Biochemist: The target is a bacterial DUF5615 domain-containing protein, or one domain of it: MKFLLDVCAASRSLHALLVNLGHDVVSARDGFSRATDEALLAMAAQEQRVLITEDKDFGELIFVRRLPHPCVVRFVGMRIAEKVGAMRDLIAHHADAMHDSTIIVVTRERVRLRSGRGNHQGDEESTGDPRHG

The starting binder is a nanobody: QVQLVESGGGVVQPGRSLRLSCAASGFTVSSAFMGWYRQAPGKQRELVAYIVPGVVGARYADSVKGRFTISRDNSKNTMYLQMNSLKPEDTAVYYCARNPPYKDEYDYWGQGTQVTVSS

In silico complex, binder last:
Amino acid sequence: MKFLLDVCAASRSLHALLVNLGHDVVSARDGFSRATDEALLAMAAQEQRVLITEDKDFGELIFVRRLPHPCVVRFVGMRIAEKVGAMRDLIAHHADAMHDSTIIVVTRERVRLRSGRGNHQGDEESTGDPRHG
Amino acid sequence: QVQLVESGGGVVQPGRSLRLSCAASGFTVSSAFMGWYRQAPGKQRELVAYIVPGVVGARYADSVKGRFTISRDNSKNTMYLQMNSLKPEDTAVYYCARNPPYKDEYDYWGQGTQVTVSS
């Protein structure tokens, strides 16, 4: 898979995990540290990269402004080691969702998936997907 | 009012070089997300290279990395694609484009310029 790491998500440990698993990884720290969230989203969409972020402002770009987007993974309130473990679990158990325009919000307690395309109230299901596996 | 005009295409032998130009009017090239795309016969249009506003860097498709260079000349409001070590696989119609802001949602494309790489 291809990934784009937002500046705040671009830890050495997370980058190394993805590279060691054989993925194509671009970090915003590598020449794009001053890019806006809109520019990063456009970069990710143009190159078909899963965008990894901690920034809630991508929700406004996607759901209010309806910008084109790939899969976006947002980590919330997690330490670096927790994000590395969660990313490993996402790749192992949610790879199919990561090939779609899916919004994945990850906390220490759960993984939530939401379609970025045509939404209805209640289209997100909390059905018994194991978070770890 | 926004116009993009590509030029510089042609027929060349493998290993040769071409430089494409994209002359822009109706906006400032340096303030926009600008890119080069190409479409080969029977294939979907694909990204070749682009420049991100507000940053110095450029991005390239893997198939052209190290051979193609995107640049701009702000005094001429023109974007360029320097294409070195051309291969038959680079044969396509090349388009420059501006990605529109979300609110306006315009796709602005040039007319395209043909590049043919053959012996």

Where is the site?

Structural biologist: It covers target helix residues between E38 and E47, strand residue V26, and loop residues including G31, F32, L67 and P68. Numbering is sequential along each chain, not an antibody scheme. Structures and binding changes alike are computed, not measured in the lab. Each step is compared with the parent, the best design so far.

Biochemist: Should Y102W, in CDR3, go into affinity maturation?

Structural biologist: Optional; predicted binding seems unaffected. The starting design has no reliable placement. The tryptophan rests against target A42, L67 and P68, but brings no advantage and isn't carried forward.

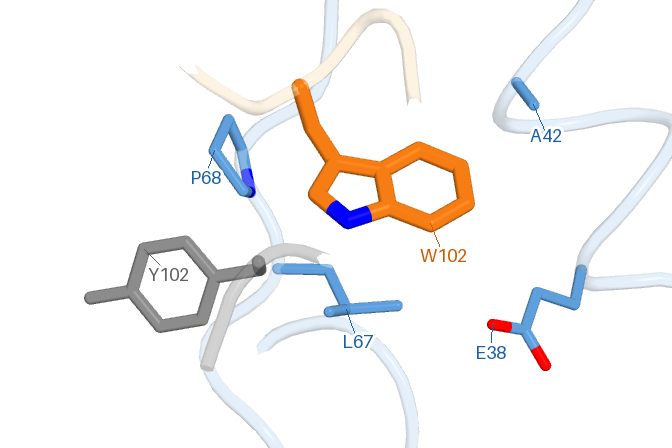
Y102W, with the old side chain gray, the new one orange, and target E38, A42, L67 and P68 blue. These views use one predicted model apiece and draw its polar contacts as dashes; the text counts only contacts that most of the models share.

Biochemist: Would you keep or drop R59Y, in CDR2?

Structural biologist: Drop it; predicted binding suffers. Neither version docks convincingly, so contacts can't explain the loss.

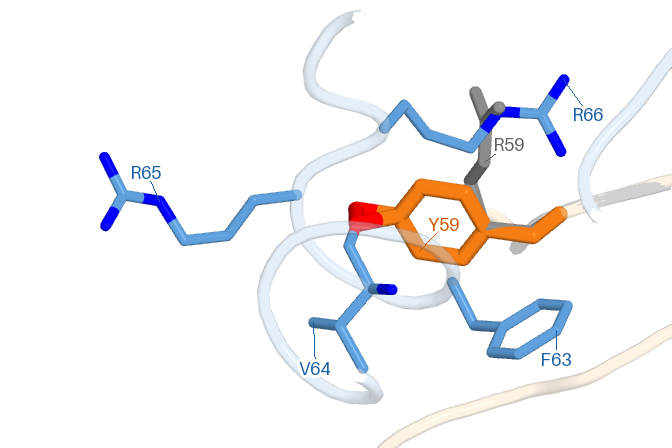
R59Y with target F63, V64, R65 and R66.

Biochemist: Does N99K, in CDR3, lose or gain affinity?

Structural biologist: It gains predicted affinity and becomes the parent. The previously uncertain pose is now defined, with the lysine hydrogen-bonding to target Q46. Its longer side chain probably reaches an amide that asparagine can't.

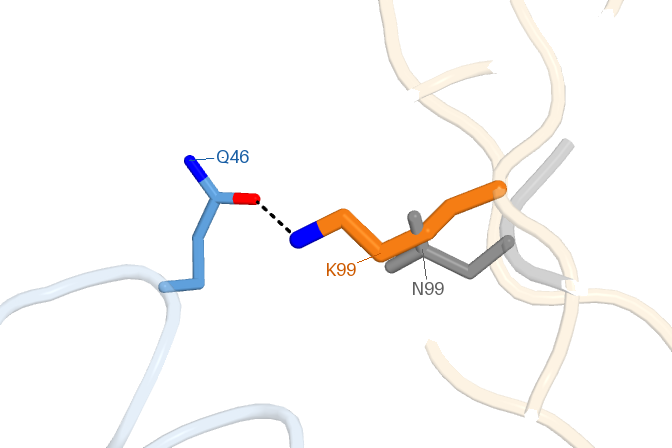
N99K with target Q46.

Biochemist: After A58F, in CDR2, does the binder attach better?

Structural biologist: No, it is modelled to attach less well. Alanine grazes target F32, while phenylalanine leaves the placement uncertain. There may be too little room for a ring.

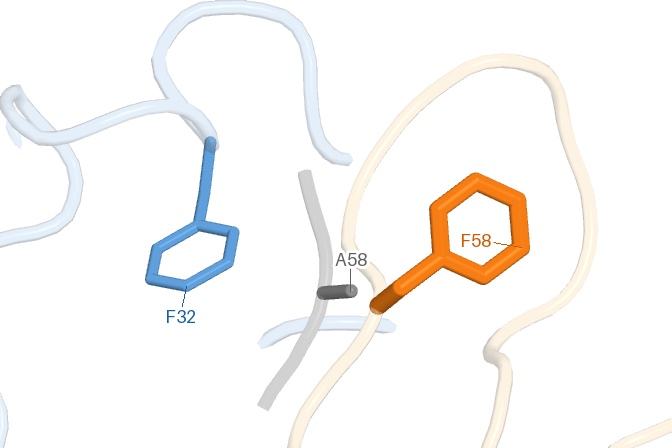
A58F with target F32.

Biochemist: True or false: Y50L, in CDR2, changes binding very little.

Structural biologist: False; predicted binding deteriorates sharply. Tyrosine lies against target Q46 and E47 and hydrogen-bonds to E47. Leucine has neither ring nor hydroxyl, which may be why no dependable pose remains.

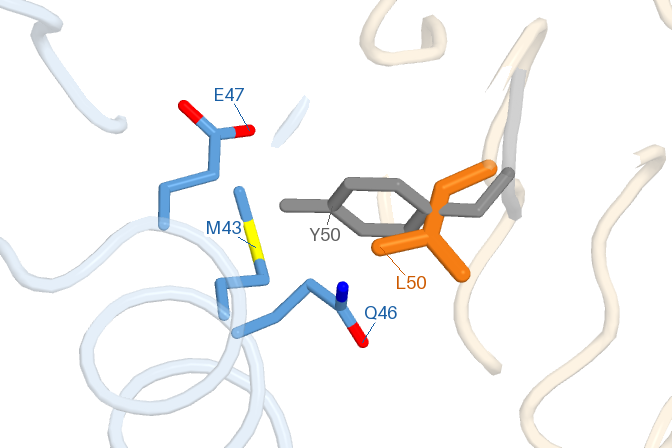
Y50L with target M43, Q46 and E47.

Biochemist: Should V55W, in CDR2, go forward?

Structural biologist: No; it seems to undermine predicted binding badly. Valine nestles against target F32 and A35. Tryptophan, perhaps too bulky for that loop, gives no settled pose.

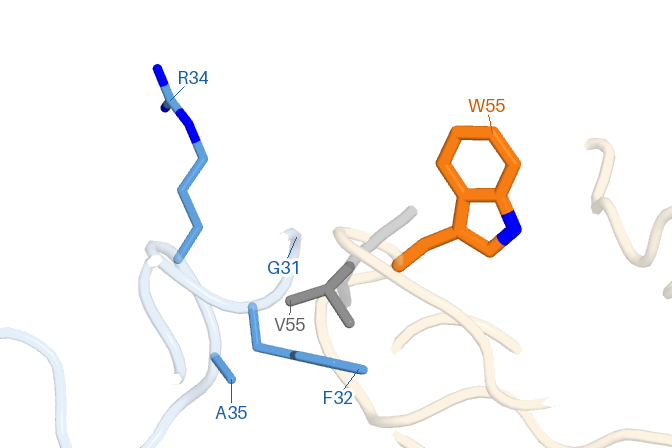
V55W with target G31, F32, R34 and A35.

Biochemist: Would you keep or drop Y50F?

Structural biologist: Drop it; computed binding suffers heavily, and the docking becomes unreliable. Phenylalanine retains the ring and removes only the hydroxyl, which points to the hydrogen bond with target E47 as the important feature.

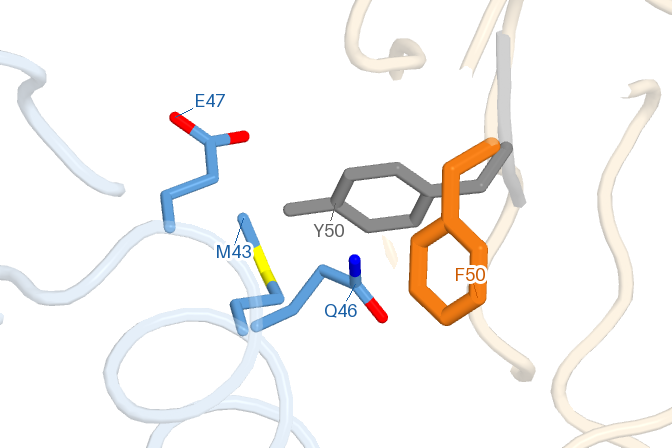
Y50F with target M43, Q46 and E47.

Biochemist: Does D104G, in CDR3, lose or gain affinity?

Structural biologist: Neither, by prediction, so the parent stays. Aspartate leans on target P68 and glycine only brushes it, suggesting that this packing contributes little.

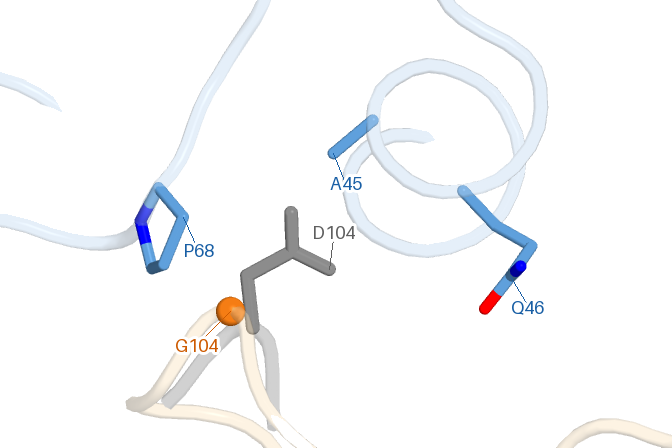
D104G with target A45, Q46 and P68.

Biochemist: Does the binder attach better after Y102E?

Structural biologist: No, about as before in the model, so the parent stands. Tyrosine skims target L67 and P68, whereas glutamate sits near the similarly negative target E38. Binder F33 loses its packing against target Q46, and binder G57 its backbone hydrogen bond to target G31. The contacts don't explain why this is tolerated.

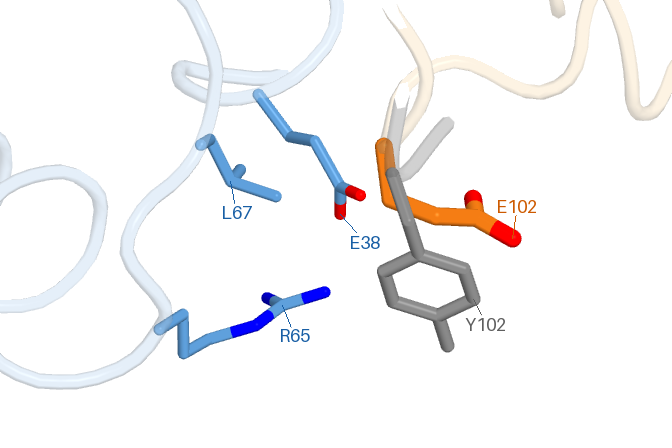
Y102E with target E38, R65 and L67.

Biochemist: True or false: V52I, in CDR2, changes binding very little.

Structural biologist: True, as predicted, and valine stays. Both side chains fit against the hydrophobic patch of target F32, A39 and M43. The extra carbon seems acceptable, although binder G57 loses its backbone bond to target G31.

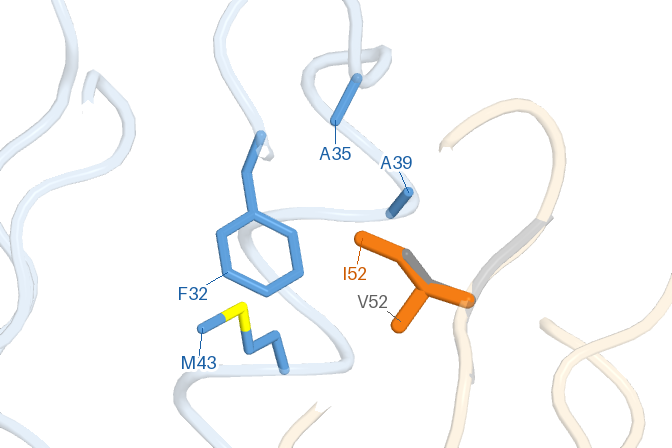
V52I with target F32, A35, A39 and M43.

Biochemist: Should V55Y go into affinity maturation?

Structural biologist: No; it is expected to undermine binding. Valine's fit against target F32 and A35 gives way to an uncertain pose. The penalty is milder than tryptophan's, but again suggests that aromatic bulk fits poorly.

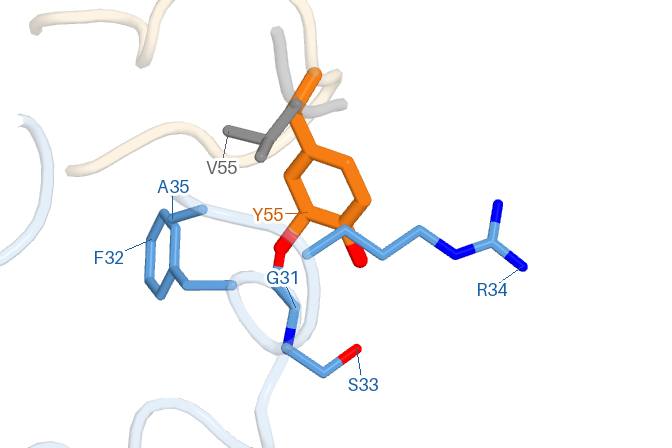
V55Y with target G31, F32, S33, R34 and A35.

Biochemist: Keep or drop K99E?

Structural biologist: Drop it; predicted binding suffers severely, with no trustworthy placement. Lysine can donate a hydrogen bond to target Q46, while glutamate can only accept one and reverses the charge. Either difference could matter.

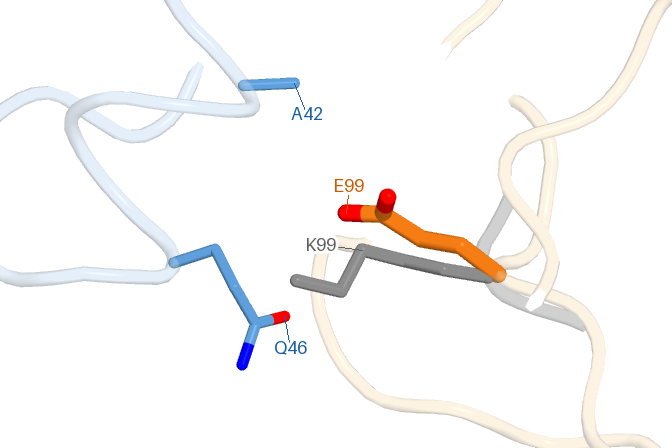
K99E with target A42 and Q46.

Biochemist: Does K103W, in CDR3, lose or gain affinity?

Structural biologist: It loses a great deal of predicted affinity. Lysine hardly meets target P68, yet tryptophan leaves the pose unresolved. So light a contact doesn't account for the loss.

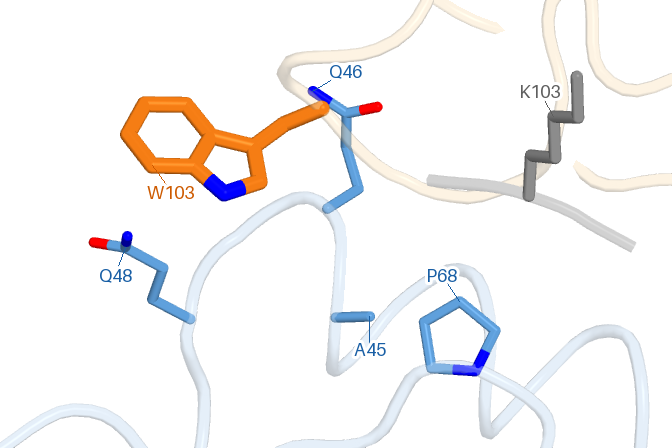
K103W with target A45, Q46, Q48 and P68.

Biochemist: Does the binder attach better with A58M?

Structural biologist: No, less well in the prediction. Methionine grazes target F32 as alanine does, but binder V52 loses its packing with target F32 and M43, and binder G57 its bond to target G31. A larger residue here may displace CDR2.

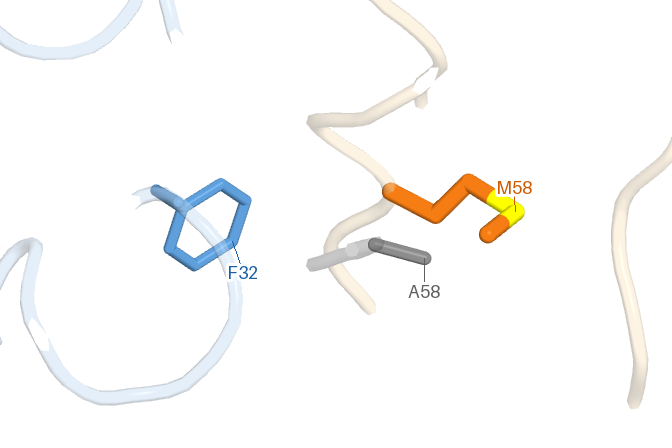
A58M with target F32.

Biochemist: True or false: P53V, in CDR2, changes binding very little.

Structural biologist: False; modelled binding deteriorates greatly. Proline only brushes target A39, but with valine no clear pose emerges. Proline's restricted backbone may hold the loop in shape.

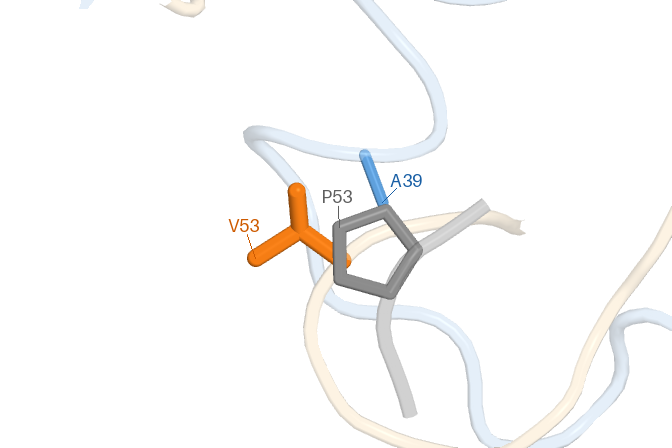
P53V with target A39.

Biochemist: Should P101L, in CDR3, go forward?

Structural biologist: Yes; it seems to boost predicted binding, and joins N99K in the parent. Proline lightly touches target E38 and L67. Leucine keeps those contacts and adds equally faint ones with target A39, A42 and P68. Broader nonpolar coverage or a freer backbone could explain the gain.

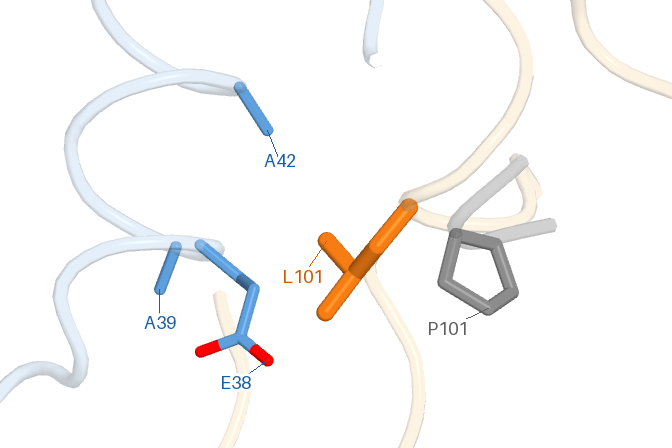
P101L with target E38, A39 and A42.

Biochemist: Would you keep or drop R59L?

Structural biologist: Drop it; predicted binding suffers steeply. In this parent, arginine lies across target V26, F32 and M43 and forms a salt bridge with target E47, despite the positive target R49 nearby. Leucine yields no convincing pose, plausibly because it lacks both the reach and the charge.

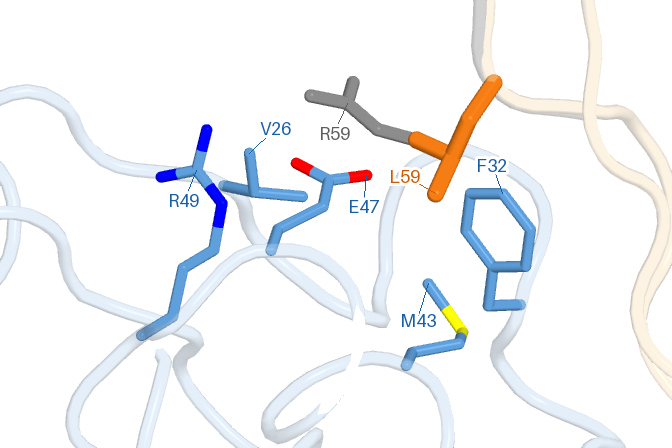
R59L with target V26, F32, M43, E47 and R49.

Biochemist: Does G54N, in CDR2, lose or gain affinity?

Structural biologist: It gains computed affinity and is carried forward. Neither residue contacts the target consistently, but binder Y50 now also presses against target M43. The benefit may be indirect, through the loop's conformation.

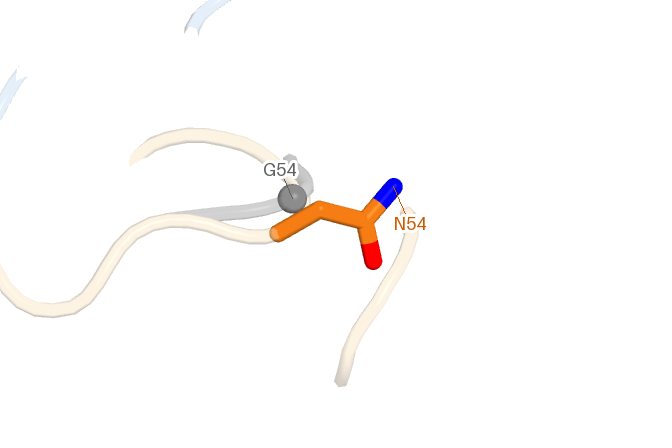
G54N, with no target residue close enough to be drawn.

Biochemist: Which design ranks highest overall?

Structural biologist: N99K+P101L+G54N, which is predicted to bind far better than the start and has a confidently modelled interface: QVQLVESGGGVVQPGRSLRLSCAASGFTVSSAFMGWYRQAPGKQRELVAYIVPNVVGARYADSVKGRFTISRDNSKNTMYLQMNSLKPEDTAVYYCARKPLYKDEYDYWGQGTQVTVSS

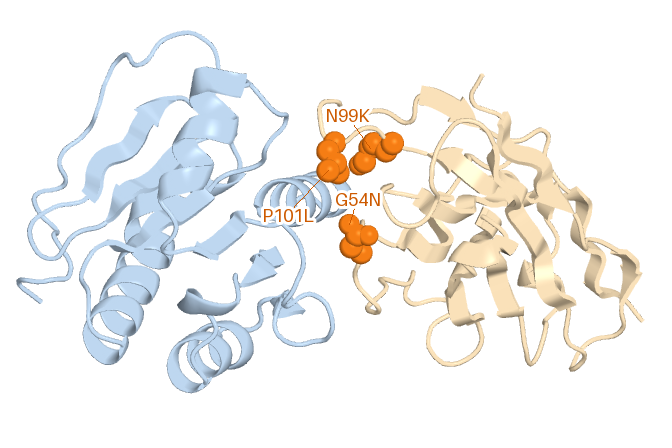
The whole final complex, with the target pale blue, the binder pale orange, and side chains differing from the start as orange spheres.

Biochemist: What does this target want from a binder?

Structural biologist: The predictions favor polar partners for target Q46 and E47. On the binder, that means tyrosine at 50, hydroxyl included, and arginine at 59 for the glutamate, and lysine at 99 for the glutamine. Binder Y37 and Y106 also hydrogen-bond to that glutamine, though no substitution tests them.

Around target F32, they favor compact aliphatic binder residues: valine or isoleucine at 52, valine at 55 and alanine at 58. They also prefer proline at 53, asparagine at 54 and leucine at 101, while 102 and 104 look tolerant.

They argue against aromatics at 55, larger side chains at 58, glutamate at 99, tryptophan at 103, valine at 53, and giving up either polar bond to target E47.